User: The target is a PAS domain-containing protein from Flavobacteriaceae: MNEFFAYDNMVAKYYEKTPNRVLPLISWEFYGEHLSVLESFKEDLNTLKKITKNWNFTRDYSQEFIQEQSVIVITNPSLKIVYASQNIQKLSGYSPNEVIGNSPKIFQGEDTCAKTSAKIRSAIDSETPFEVSIVNYKKDKTPYLCQIKGFPVRDKHGKLVNYIAFEKAA

My starting design is a 63-residue minibinder: MKEKYTIPATLTVDGKEYEVEVEVEENDEEIPVIIVTLPDTDEEYLVRVDKKTGEVPAQIRIN

The predicted pose of the binder on its target:
Amino acid sequence: MNEFFAYDNMVAKYYEKTPNRVLPLISWEFYGEHLSVLESFKEDLNTLKKITKNWNFTRDYSQEFIQEQSVIVITNPSLKIVYASQNIQKLSGYSPNEVIGNSPKIFQGEDTCAKTSAKIRSAIDSETPFEVSIVNYKKDKTPYLCQIKGFPVRDKHGKLVNYIAFEKAA
Amino acid sequence: MKEKYTIPATLTVDGKEYEVEVEVEENDEEIPVIIVTLPDTDEEYLVRVDKKTGEVPAQIRIN
């Protein structure tokens, strides 16, 4: 009978380490990694709930964010980023704090197709949805093809208040 | 085309086990993040679920 191992979680810090103690520590770190991912998503969902409180917007952004793993970017009417979900770092190499306050054009570069950019501008000017694939650039300058679905958002009084974009690597 | 299928998973909340059906995709990562609503409450959880085993290595309440 391994009495010490029966109380591993409570007794481990008072006894000498054994090879079996490594397995509980590994499991704890593995659990911590899973929980950290969930906390990141929860934090984003809580922030999105606050931002979207007065929106008149019928698309289920939780489906896009959780089930489709899309990055969410929200701008004000002047196309200045006011929110980006934390998974933008995996997509683009930028943290949310690095993109907030900037135009989404910071992701574009020399090989970004001007015709595609004009299509986006046309949709913005007419306040209509768009869906495009556009060449973006990561923070380290690596190009990637980004699929973007963008939507104008009005509040419950009909005023344009935001643009929301769902983005993922193509 | 991504195909969706359902697997059984077990959540333990306050010492009570809930068997739930979760929808996953063939092309999803091995341990995706899913939203689960408990069958007899309005409680919603984000869970990590192992598609091969139905084990839930982590969960967090979101409401």
């Amino acid at each position: 009978m391994n009495e010490f191992f029966a109380y591993d979680n409570m007794v481990a810090k008072y006894y000498e380490k054994t090879p079996n103690r490594v397995l509980p520590l590994i499991s704890w770190e593995f659990y911590g990694e899973h929980l950290s991912v969930l906390e990141s998503f929860k934090e984003d969902l809580n922030t999105l709930k606050k931002i979207t409180k007065n929106w008149n917007f019928t698309r289920d952004y939780s489906q896009e964010f959780i089930q489709e793993q899309s990055v969410i970017v929200i701008t004000n009417p002047s196309l200045k980023i006011v929110y980006a979900s934390q998974n933008i770092q995996k997509l683009s190499g930028y943290s949310p704090n690095e993109v907030i306050g900037n135009s989404p054009k910071i992701f574009q570069g020399e090989d970004t197709c001007a015709k595609t950019s004009a299509k986006i501008r046309s949709a913005i000017d007419s306040e209509t949805p768009f869906e495009v694939s556009i060449v973006n650039y990561k923070k380290d300058k690596t190009p990637y093809l980004c699929q973007i679905k963008g939507f104008p958002v009005r509040d419950k009084h009909g005023k344009l208040v935001n643009y929301i974009a769902f983005e993922k690597a193509a | 085309m991504k195909e969706k299928y359902t697997i059984p998973a077990t959540l333990t909340v306050d010492g009570k086990e809930y068997e739930v059906e979760v929808e996953v995709e063939e092309n999803d990562e091995e341990i995706p993040v899913i939203i689960v609503t408990l069958p007899d409450t309005d409680e919603e959880y984000l869970v990590r679920v192992d598609k091969k085993t139905g084990e839930v290595p982590a969960q967090i309440r979101i409401n």

Where does it sit?

Reply: Its strands lie against a helical surface of the target, covering L38, F41, K42, L45 and I66, with Y31 and H34 at one edge and Q67 to Q69 at another. Every structure and binding outcome here is predicted rather than measured.

User: Would V33P, L46V and R48H give me a better binder?

Reply: No, a far worse one is predicted, so the start remains the template, meaning the best design so far. Binder V33 and L46 cover the target's hydrophobic patch around F41, while R48 hydrogen-bonds to target H34 and lies against V37 and L38. The variant has no reliable placement. Lost packing may be responsible, but no single edit can be blamed.

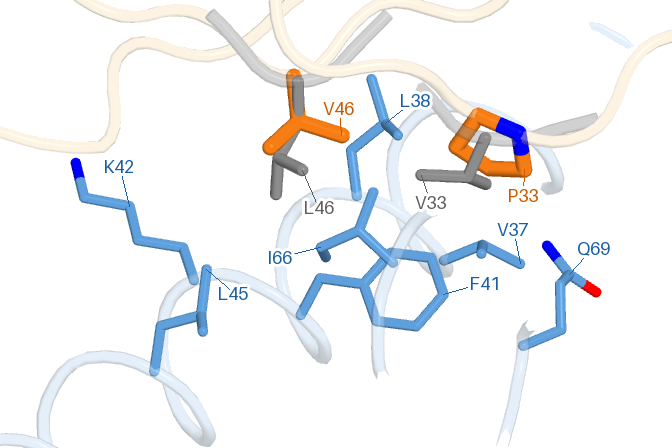
V33P and L46V near target L38, F41 and I66, with old side chains gray, new ones orange and target residues blue. Here and below, any dashes link polar atoms that lie close in one sampled model; some don't hold up in repeat predictions, and the text doesn't count them.

User: How does P57K fare against the template?

Reply: It fares better in the prediction and becomes the template. Proline and lysine both rest against target H34, so the contacts don't explain the gain. Lysine may suit the binder's fifth strand better, since it restores a backbone NH.

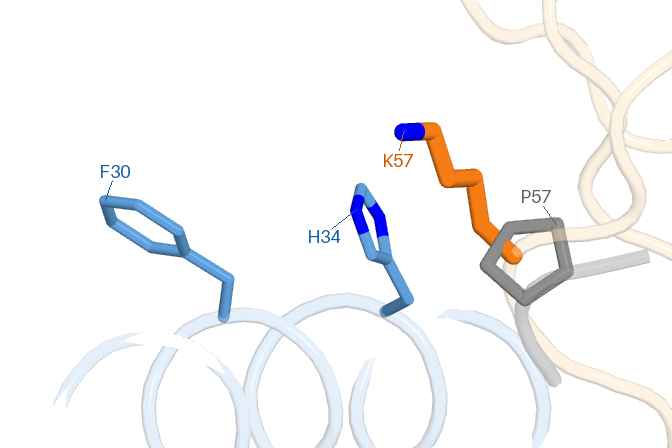
P57K beside target F30 and H34.

User: Does the K57S, A58F, R61E variant gain or lose affinity?

Reply: It loses a great deal of predicted affinity. Binder K57 and A58 touch target H34 in the template, and R61 hydrogen-bonds through its backbone to target K42. No dependable pose emerges afterward. Phenylalanine may crowd the helix, though the other edits also remove positive charges.

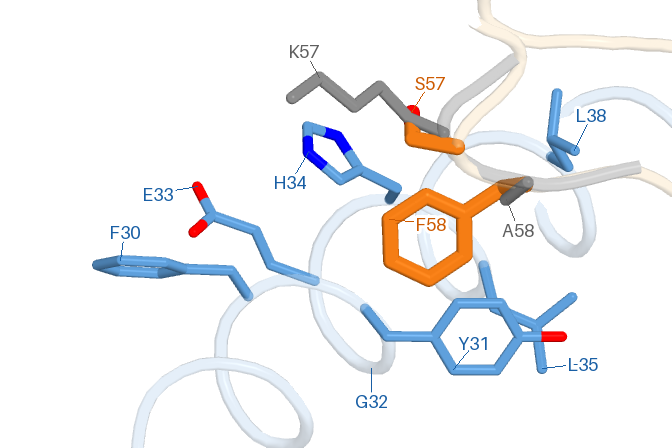
A58F and K57S overlaid on the template's pose, near target Y31, H34 and L35.

User: Do E25P and R48M strengthen binding?

Reply: Yes, modelled binding strengthens, and both enter the template. Binder E25 sits near the like-charged target E68; proline removes that charge and grazes Q67. Binder M48 gives up arginine's hydrogen bond to target H34 but still lies against H34, V37 and L38. Elsewhere, binder I60 reaches target L35, binder K2 leaves target K168, and binder I31 loses target H34. Less repulsion and a more hydrophobic side chain could both help.

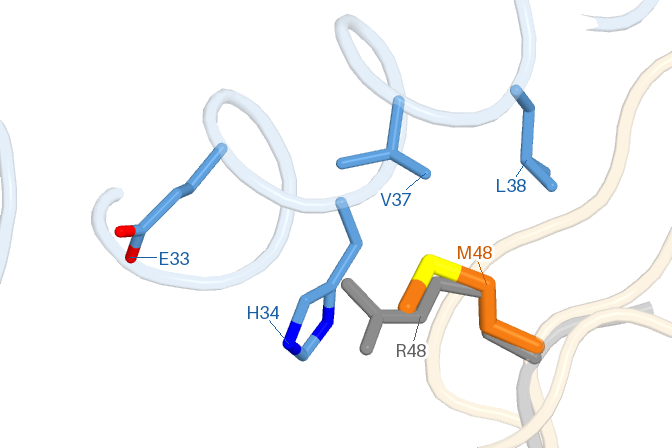
R48M beside target H34, V37 and L38.

User: Does the V33P, I34S variant bind less well than the template?

Reply: No, it is predicted to bind better, and both edits carry forward. In the binder's third strand, V33 touches target L38, F41 and I66, whereas proline touches F41 and Q69. Binder I34 only brushes target I66 and Q67, but serine hydrogen-bonds to Q67. Binder E29 also gains a hydrogen bond to target Q69, and binder I31 and L46 pick up target H34 and L38, respectively. The glutamine edge seems to suit polar partners, though neither edit is isolated.

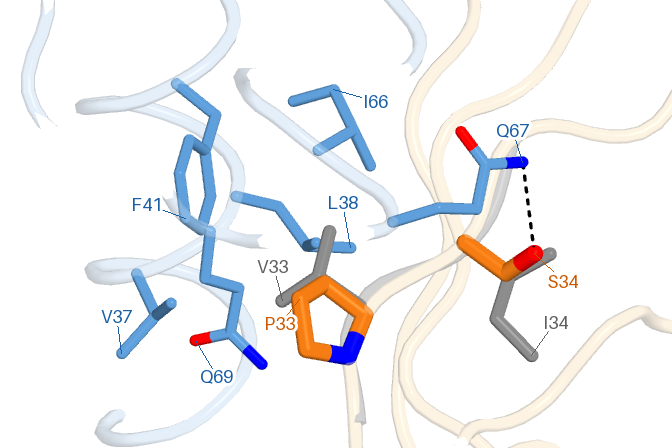
V33P and I34S near target F41, Q67 and Q69.

User: Does I60V leave binding unchanged?

Reply: Yes, computed binding is about the same, and the template keeps I60. Both side chains meet target L38 and K42, so isoleucine's extra carbon appears dispensable.

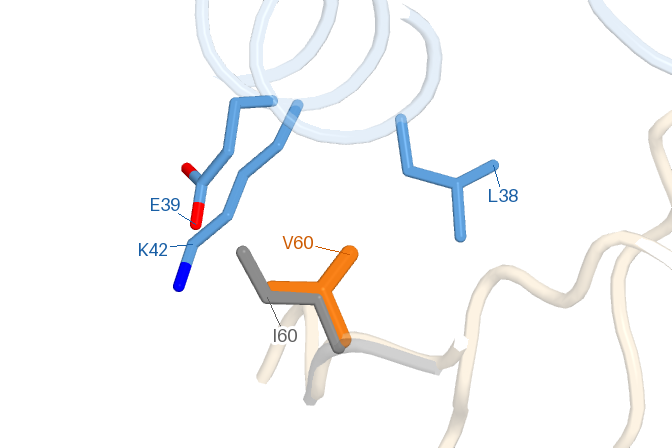
I60V beside target L38, E39 and K42.

User: Would I35R, L46K and A58L make a better binder than I have now?

Reply: No, the prediction is far worse. In the template, binder I35 touches target I66, binder L46 nestles among target L38, F41, K42, L45 and I66, and binder A58 faces target Y31, H34 and L35. The variant cannot be placed with confidence. Burying two charges in a hydrophobic patch is probably costly, and leucine may be too large at 58.

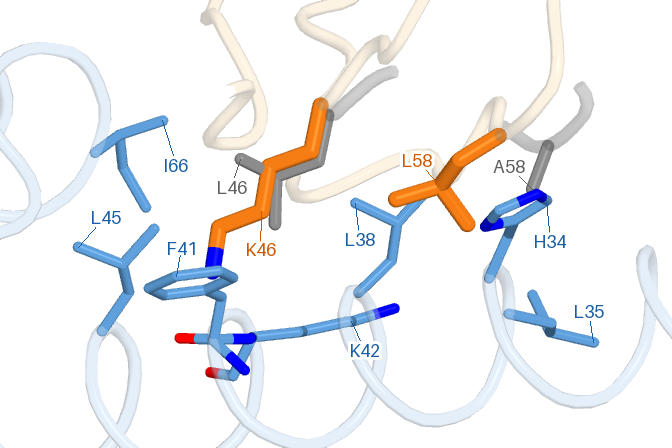
A58L and L46K overlaid on the template's pose, near target H34, L38 and F41.

User: How does I7V compare with the template?

Reply: It fares about equally in the prediction, so the template stays. Neither residue at this position in the binder's first strand makes lasting contact with the target.

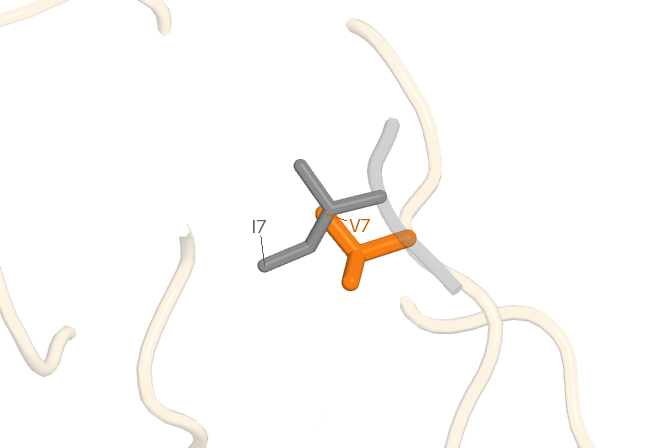
I7V, with no target residue close enough to draw.

User: Is affinity lost or gained with P33A and A58R?

Reply: Predicted affinity drops sharply. Binder P33 normally meets target F41 and Q69, and binder A58 sits against the helix around target H34. The variant finds no convincing pose. A long, charged arginine may not fit where a methyl group does, but losing proline could matter too.

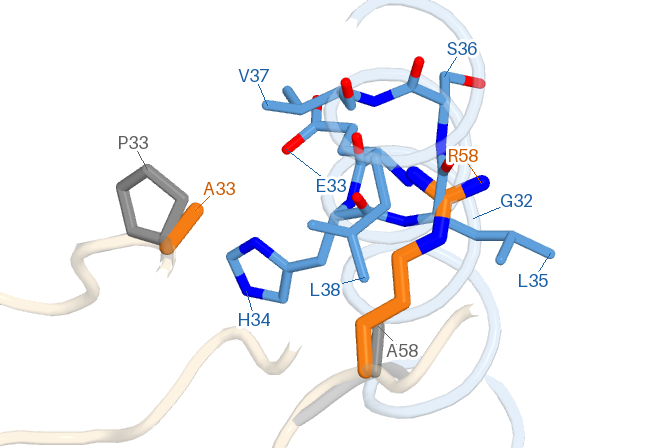
A58R and P33A overlaid on the template's pose, with target H34, L35 and L38.

User: Do P33W and K57M strengthen binding?

Reply: No, binding is expected to get much weaker. The template has binder P33 against target F41 and Q69, and binder K57 against target H34. The new pose is too uncertain to read contacts from. Tryptophan may overfill proline's space, although methionine's share is unknown.

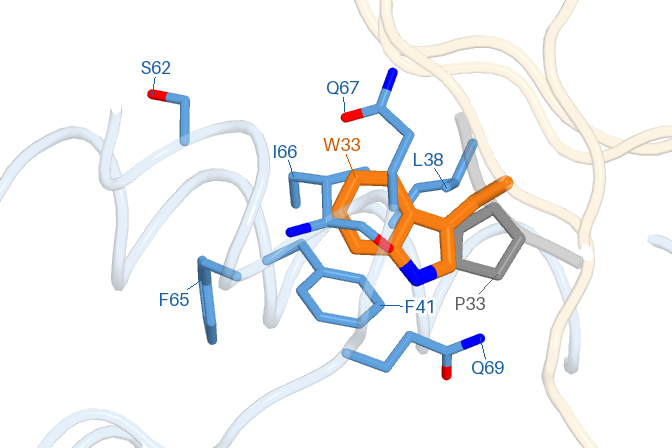
P33W overlaid on the template's pose, near target F41, I66 and Q69.

User: Does the K2D, Q59N, I60L variant bind less well?

Reply: Yes, far less well in the prediction. Binder position 2 stays off the target, and 59 only skims it before and after. Binder L60 keeps target L38 and K42 and adds L35 and E39. Elsewhere, binder P32 gains target Q69 and binder P33 gains target L38, but binder E29 and P33 lose Q69, and binder I31 loses target H34. Leucine's different branching may unsettle the fit, though the three edits cannot be separated.

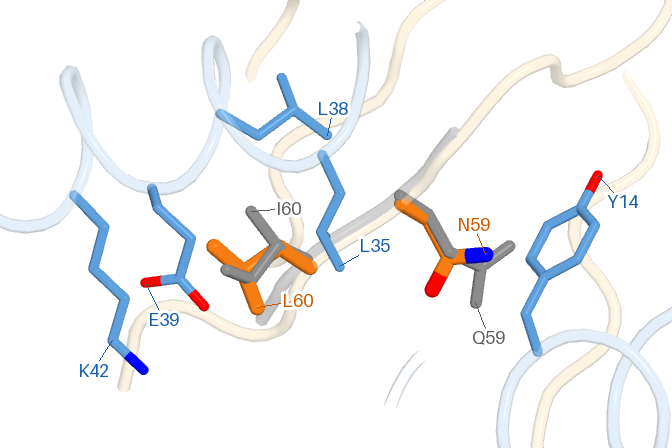
I60L and Q59N near target L35, L38, E39 and K42, with the old binder overlaid on the new pose.

User: Do I31Q, L46I and V47W leave binding unchanged?

Reply: No, modelled binding goes down steeply. Binder Q31 loses isoleucine's contact with target H34. Binder I46 retains target L38, F41 and I66 but misses K42 and L45, while binder W47, like valine, only grazes L38. Binder E29 and P33 again give up target Q69 as binder P32 meets it. Thinner packing at the centre and edge is a plausible cause.

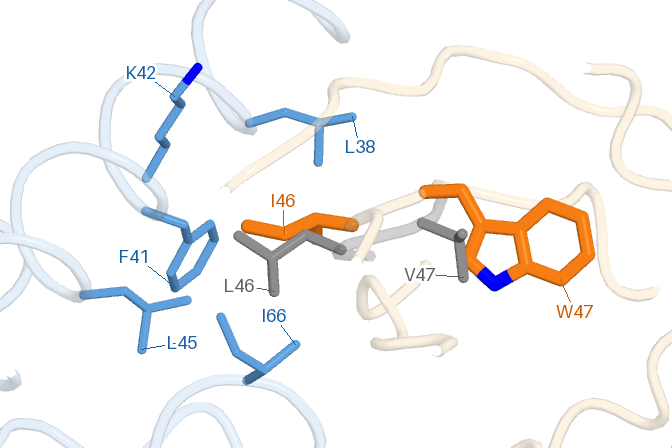
L46I and V47W near target L38, F41, K42 and L45.

User: Would ordering K2I, E29H and L46M get me a better binder?

Reply: No, a worse one is predicted. Binder I2 gains contact with target E68, and binder H29 preserves the hydrogen bond to target Q69. Binder M46, however, no longer touches target L45. Isoleucine also misses it, suggesting that leucine's shape fits best, though position 46 never changes alone.

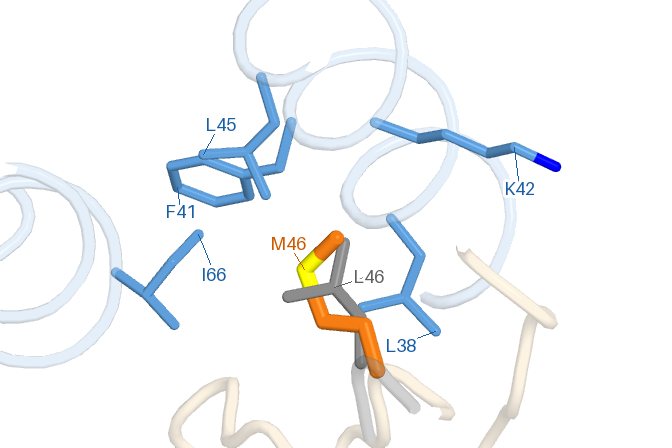
L46M among target L38, F41, K42, L45 and I66.

User: How does the E29S, P33S variant fare?

Reply: It fares worse in the prediction. Binder S29 loses the hydrogen bond to target Q69, and binder S33 only brushes target F41 and Q69, where proline fits closely. New hydrogen bonds from binder K4 and E23 to target Q63 and Q67, respectively, apparently don't compensate.

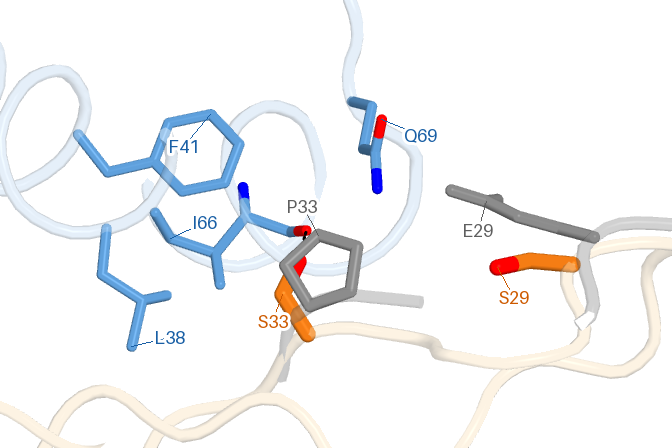
P33S and E29S near target F41, I66 and Q69.

User: Does the I7V, V24F, P32V variant lose or gain affinity?

Reply: It gains predicted affinity and becomes the template. None of these positions holds a target contact before or after, but binder P25 now settles against target Q67 and E68. The effect may be indirect, through the shape of the strands. I7V alone changes little, which points tentatively to V24F, P32V or the combination.

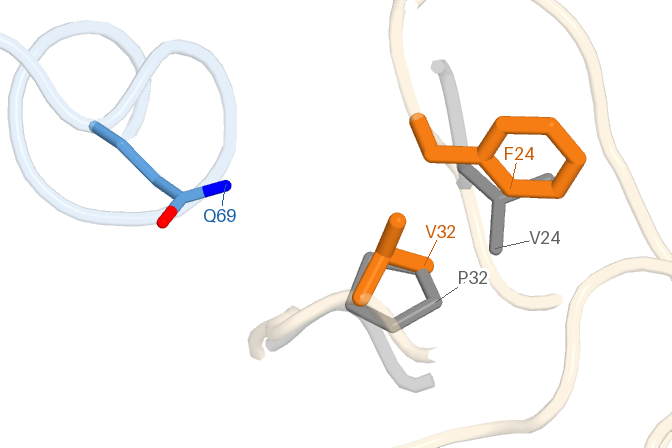
P32V and V24F, with target Q69.

User: Does A58I leave binding unchanged?

Reply: No, computed binding goes down. Alanine touches target Y31 and H34; isoleucine adds L35 and L38, but the binder shifts. Binder I31 and I60 gain target F30 and E39, while binder P33, K57 and I62 lose target I66, H34 and K42, respectively. Extra bulk here seems to push the binder out of its better fit.

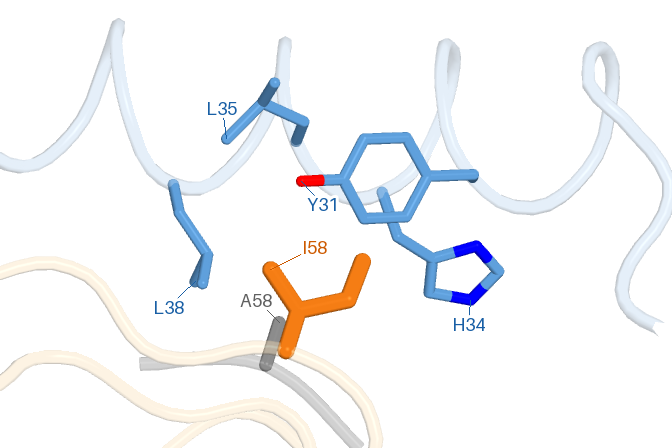
A58I beside target Y31, H34, L35 and L38.

User: Which design is best overall?

Reply: The one carrying I7V, V24F, E25P, P32V, V33P, I34S, R48M and P57K. It is predicted to bind far better than the start, with a confidently modelled interface: MKEKYTVPATLTVDGKEYEVEVEFPENDEEIVPSIVTLPDTDEEYLVMVDKKTGEVKAQIRIN

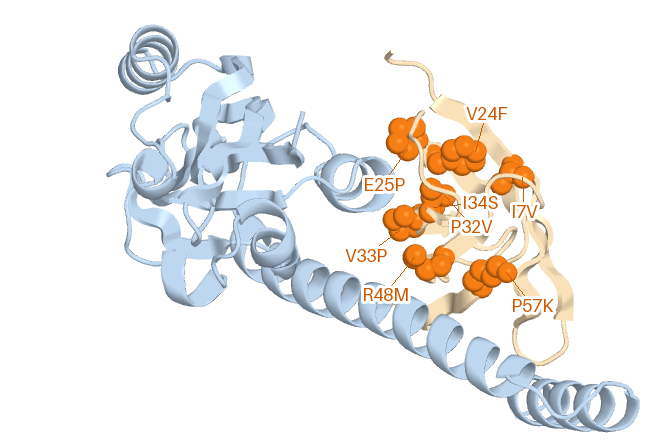
The final complex, with the target pale blue, the binder pale orange and side chains that differ from the start as orange spheres.

User: What does this target want from a binder?

Reply: The predictions favor a hydrophobic centre with polar partners along one edge. Binder L46 covers target L38, F41, K42, L45 and I66, with compact binder P33 against target F41, I66 and Q69. Isoleucine or valine suits binder position 60, over target L38 and K42, and binder I62 and the R61 backbone also hold K42. Around target H34, the best design places binder I31, M48, K57 and a small A58. At the polar edge, binder S34 and E29 hydrogen-bond to target Q67 and Q69, respectively, and uncharged binder P25 lies beside target E68.

The predictions argue directly against bulk at binder position 58. Less certainly, because those edits come in groups, they disfavor replacing binder L46 or P33, leucine at 60, charges in the hydrophobic centre, and an acidic side chain next to target E68.